The starting design is a 66-residue helical minibinder, and its target is an RNA-binding S4 domain-containing protein from Flavobacteriales.

Target sequence: MRIDKYLWYTRIYKSRTLASNACKKGHVKIDSKSLKPSSEVYPNMTFVVKKNQILNQFKIIDLPLSRVGAKIVEIYIVNLTPKTELEKKEIIQNNKNNFRFKGKPSKKERRDIQDYLNE

Starting binder: QSEEEIKREIKKIAEELEKDPDMSDGDIAFLKRIKRAIEEGPSGPGSSLYRLGIRLLEIFKAEQNQ

Here is the predicted structure of the unmutated complex.
Amino acid sequence: MRIDKYLWYTRIYKSRTLASNACKKGHVKIDSKSLKPSSEVYPNMTFVVKKNQILNQFKIIDLPLSRVGAKIVEIYIVNLTPKTELEKKEIIQNNKNNFRFKGKPSKKERRDIQDYLNE
Amino acid sequence: QSEEEIKREIKKIAEELEKDPDMSDGDIAFLKRIKRAIEEGPSGPGSSLYRLGIRLLEIFKAEQNQ
């Protein structure tokens, strides 16, 4: 299966175009070697996706036939990103929130969402 | 945990997921194939799908142990 379809089907990217562009930019690698969008991948391979300055590591369990629902995507893929990389993500997010002055949703914002769902 | 209990748990999880509005027709068809493979057992025609059914159980059990 092409890596760009796999990235799209497993919801790492929201569209195949975004996944393909990420490959073209060298953000998707196996063993430090960049993959072309058409690069073929197989079960048990591991790869790295650089996204928002975070090096996300994944293992391929199986190849889906179509884009997978979010609740079952982990049947096909394992996130192996080291804890140290995940901690970097939290630090980066906290710095953005600090510059925004107010970074987390208020009780009002939660209530507005609930009102929307009651329609 | 007996094999029969494992089969019942996987079927229950699959049936709950089939009701989820975020599941596509392809996801639902896949979940139904998982349920059939689980009924046939690990040596049946769907033995590769049986392994994916076991993984589904592992994922949902991990959520429960948080």

The binder sits over a largely hydrophobic patch. From its third helix, L52, R55, L56 and I59 gather around target I75, and R55 also hydrogen-bonds to the backbone of target E74. From the second helix, F30 rests against target I75 and Y76. Nearby, binder L17, M23 and D27 lean on target I72, while binder D20 forms a salt bridge with target K71.

All structures and binding changes here come from computational predictions, not measurements.

## Mutant 1: L17F/D20Q

If I had to sum up the prediction for L17F/D20Q in a word, it'd be worse. In the starting design, L17 on the first helix touches target K71 and I72, and D20 in the following loop pairs with that lysine. Phenylalanine adds bulk and glutamine removes the negative charge. Either could be responsible, and the mutant has no reliable docked structure to help decide.

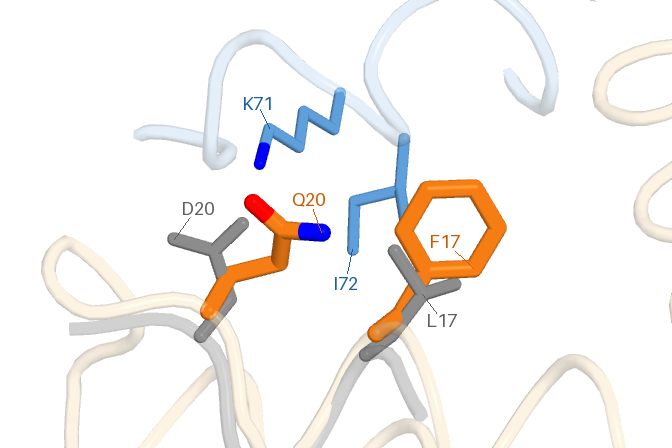
L17F/D20Q laid onto the earlier pose near target K71 and I72, with old side chains gray, new ones orange and target residues blue. Each close-up shows one of several predicted models, with close polar atoms joined by dashes; only those that persist from model to model count as bonds in the text.

## Mutant 2: D27N

Predicted affinity after D27N stands below that of the running best, still the starting design. D27, on the second helix, hydrogen-bonds to the backbone of target G69 and touches target I72. Asparagine has nearly the same shape, yet the binder's placement becomes uncertain. Perhaps this target loop prefers a charged hydrogen-bond acceptor.

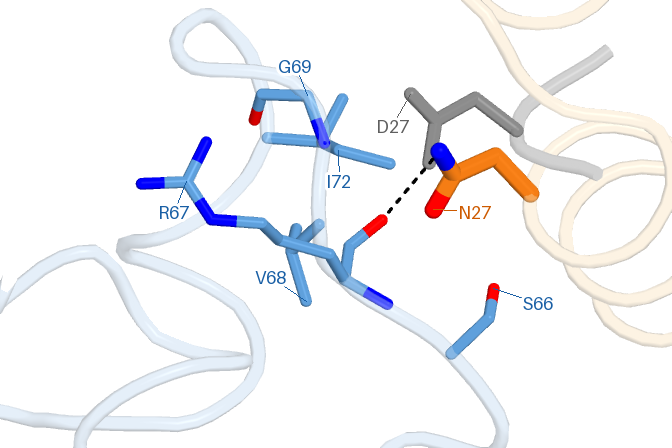
D27N beside target S66, R67, V68, G69 and I72.

## Mutant 3: D27V

The complex bearing D27V is predicted to be looser than with the running best. Valine could in principle lie against target I72, but its side chain cannot hydrogen-bond to target G69. No dependable binding arrangement emerges, suggesting that greasy contact alone is insufficient here.

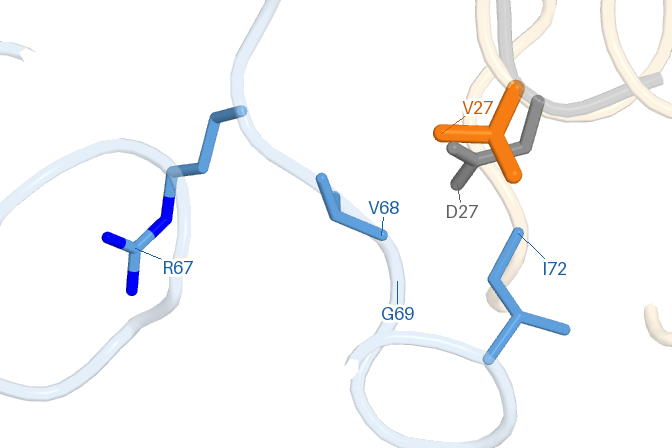
D27V laid onto the earlier pose, with target R67, V68, G69 and I72.

## Mutant 4: D27Q

According to the prediction, the D27Q mutant binds worse than the running best. Glutamine can hydrogen-bond, but it is neutral and longer than aspartate, and this mutant cannot be placed reliably either. Together, the replacements suggest that the backbone at target G69 suits a short, negatively charged partner.

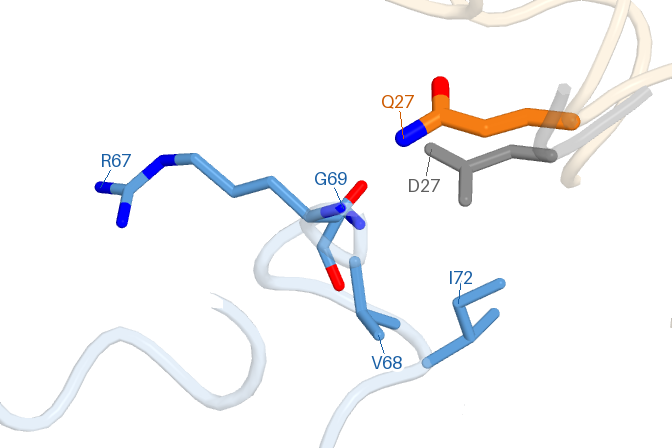
D27Q overlaid on the earlier pose near target R67, V68, G69 and I72.

## Mutant 5: L56A

In a word, the computed verdict on L56A is worse. L56 belongs to the third-helix cluster around target I75. The mutant's docking is unresolved, but alanine is probably too short to cover that isoleucine, leaving a gap in the packing.

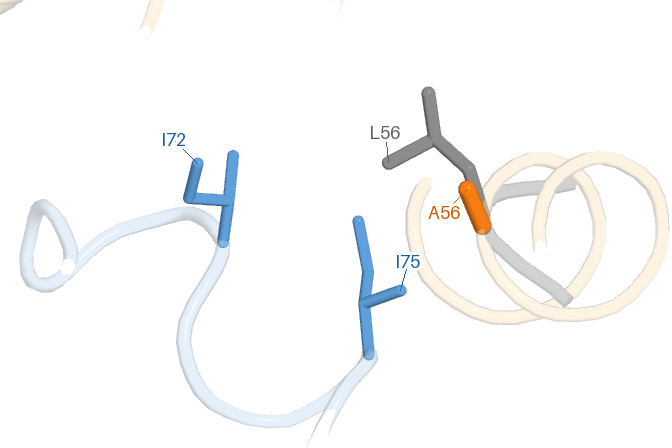
L56A with target I72 and I75.

## Mutant 6: F30L

Modelled affinity after F30L stands above that of the running best. Phenylalanine touches target I75 and Y76, whereas leucine keeps only the tyrosine. Elsewhere, binder L52 gains contact with target Y76, and binder L17 loses target K71. The smaller, still hydrophobic side chain may let the helices settle more comfortably. F30L is carried forward.

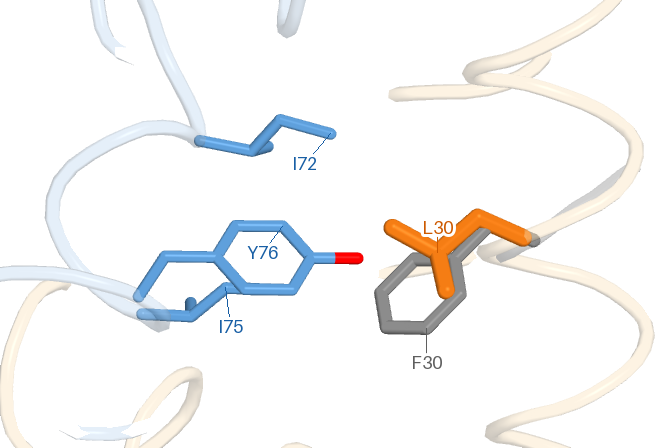
F30L beside target I72, I75 and Y76.

## Mutant 7: R33E/I59A

With R33E/I59A, the complex is expected to be far looser than with the running best. R33, on the second helix, only grazes target L65, while I59 lies against target E74 and I75. Losing that packing is a plausible cause, but the charge reversal at binder position 33 comes with it, and there is no trustworthy structure to inspect.

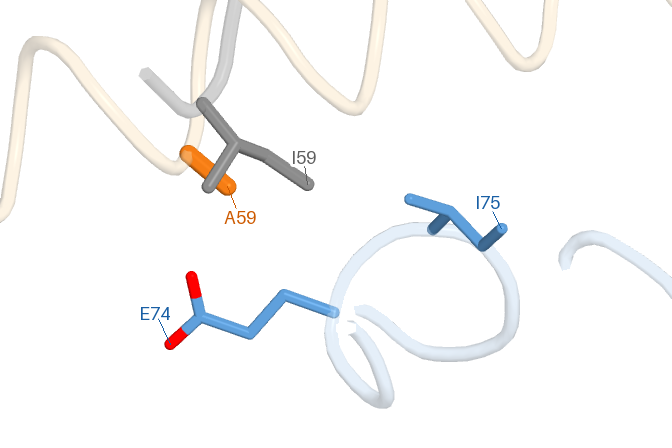
I59A near target E74 and I75.

## Mutant 8: M23F

The prediction has M23F binding worse than the running best. In that design, the loop methionine touches target K71. Phenylalanine keeps this contact and also reaches target G69 and I72, so the contacts alone don't explain the decline.

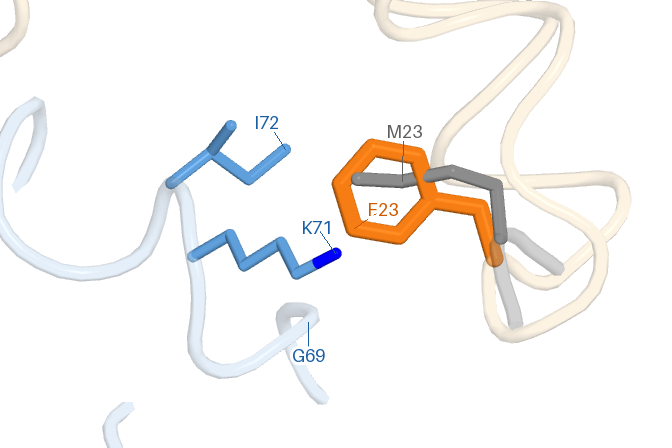
M23F with target G69, K71 and I72, the old binder laid onto the new pose.

## Mutant 9: G26S

My one-word summary of the prediction for G26S is better. Glycine at this second-helix position makes no lasting contact with the target. Serine adds a small hydroxyl group that hydrogen-bonds to target S66, which probably accounts for the gain. G26S joins F30L in the running best.

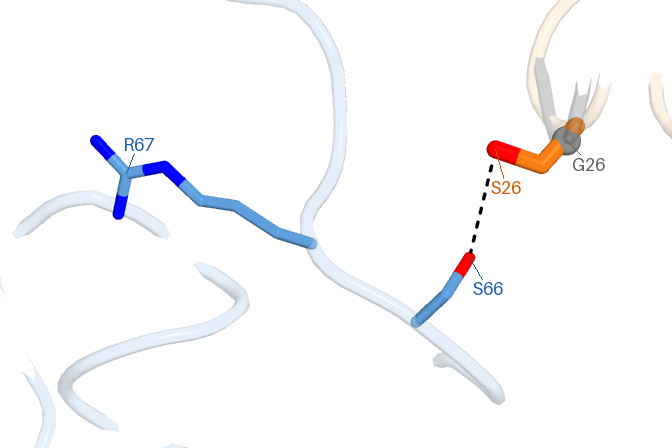
G26S beside target S66 and R67.

## Mutant 10: L31F

Computed affinity after L31F falls far below that of the running best. L31, on the second helix, has no consistent target partner, while phenylalanine reaches target I72. That added contact doesn't explain the loss, though the larger ring may disturb how the binder's own helices fit together.

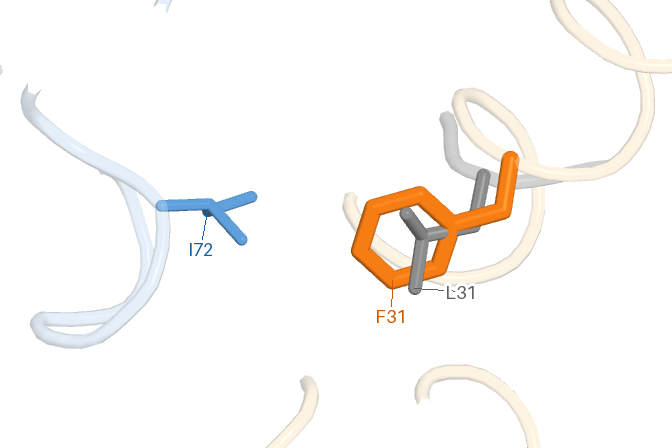
L31F next to target I72.

## Mutant 11: L17D/R33K

The binder bearing L17D/R33K is predicted to form a far looser complex than the running best does. Aspartate puts a charge where leucine meets hydrophobic target I72, and burying a charge is costly. Lysine preserves the positive charge near target L65. I suspect L17D, but neither mutation is tested alone, and the mutant finds no convincing position on the target.

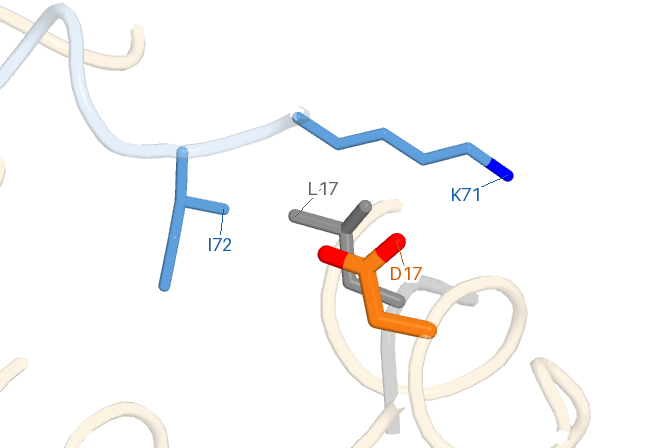
L17D laid onto the earlier pose beside target K71 and I72.

## Mutant 12: D20E

As modelled, the D20E mutant binds worse than the running best. The salt bridge to target K71 survives, and binder L17 regains contact with that lysine. Binder D22 also picks up a salt bridge with target R11 and touches target G69. However, binder L30 and L52 both lose target Y76, and binder R55 loses target I61. The longer acid may shift the binder at the expense of more valuable hydrophobic packing.

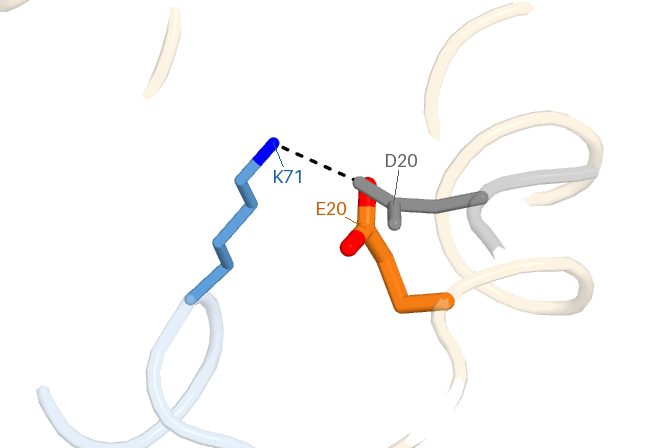
D20E with target K71.

## Mutant 13: R33D/G46R

Put in a word, the forecast for R33D/G46R is better. Binder position 33 gives up its glancing contact with target L65, and loop position 46 has no stable target contact before or after. The contacts don't explain the gain. Longer-range electrostatics might contribute, but neither mutation can be credited alone. Both are carried forward.

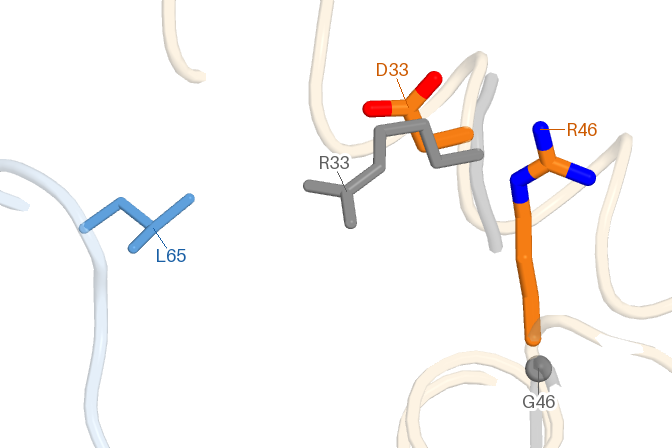
R33D/G46R shown with target L65.

## Mutant 14: L31F

On the updated background, predicted affinity after L31F stands far below that of the running best. Phenylalanine again touches target I72, and this time binder R55 loses a hydrogen bond to the backbone of target I77. That fits the idea that extra bulk here unsettles the neighboring helix.

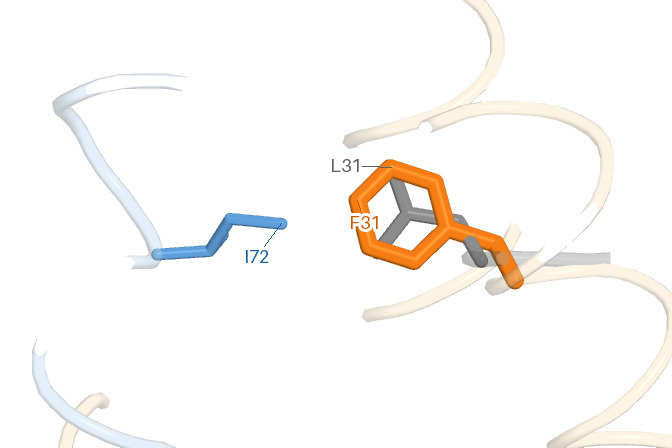
L31F beside target I72.

## Mutant 15: S26A/L30H

The modelled complex with S26A/L30H is likely far looser than with the running best. Alanine loses the hydrogen bond to target S66 and merely brushes it. Histidine replaces leucine's packing against target Y76 with a hydrogen bond. Meanwhile, binder L52 gains target D62 and binder L17 loses target I72. The new contacts apparently fail to repay the losses, though each mutation's share is unknown.

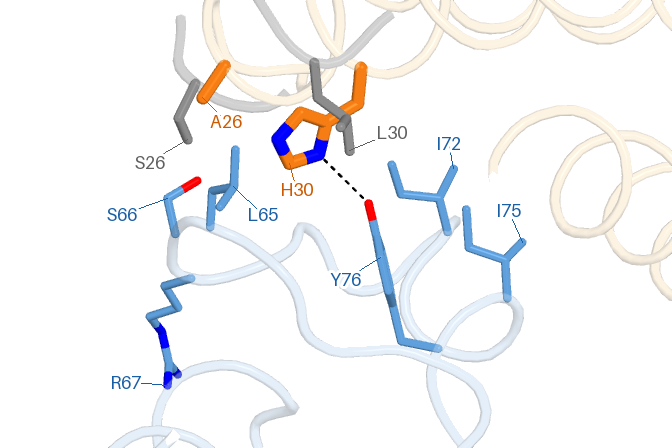
S26A/L30H with target L65, S66, R67, I72, I75 and Y76.

## Mutant 16: R55I/I59F

According to the prediction, R55I/I59F binds far worse than the running best. There, R55 lies against target I61 and I75 and hydrogen-bonds to the backbone of target E74, I75 and I77. An isoleucine side chain cannot make those bonds, and phenylalanine may crowd the spot where I59 meets target E74 and I75. Either could matter, and the mutant's binding geometry remains unclear.

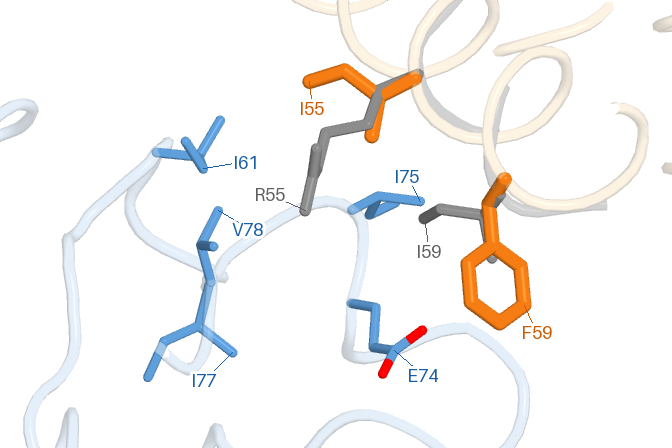
R55I/I59F laid onto the earlier pose, with target I61, E74, I75, I77 and V78.

## What this target wants

The best design overall carries G26S/F30L/R33D/G46R. It is predicted to bind far better than the start, with a confidently modelled interface.

Final binder: QSEEEIKREIKKIAEELEKDPDMSDSDIALLKDIKRAIEEGPSGPRSSLYRLGIRLLEIFKAEQNQ

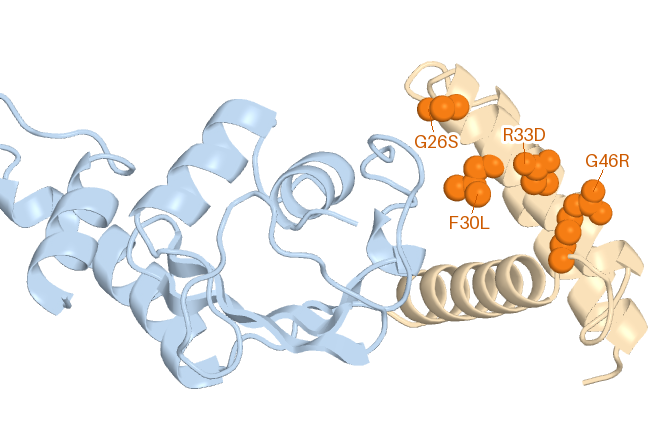
The final complex, with the target pale blue, the binder pale orange and side chains that differ from the start as orange spheres.

The predictions favor medium-sized aliphatic side chains over the target's hydrophobic patch: binder L17 on target I72, and binder L30, L52, L56 and I59 around target I75 and Y76. At binder position 30, leucine is preferred to phenylalanine.

Around that patch, they favor closely fitted polar partners. These are binder S26 for target S66, D27 for the backbone of target G69, D20 for target K71, and R55 for the target backbone at E74, I75 and I77.

They argue against phenylalanine at binder positions 23 and 31, a longer acid at 20, a neutral residue at 27 and alanine at 56. Paired mutations also cast doubt on placing a charge at binder position 17 or resizing 59. Extra contacts alone do not ensure better predicted binding, so check that each addition preserves the packing and hydrogen bonds already there.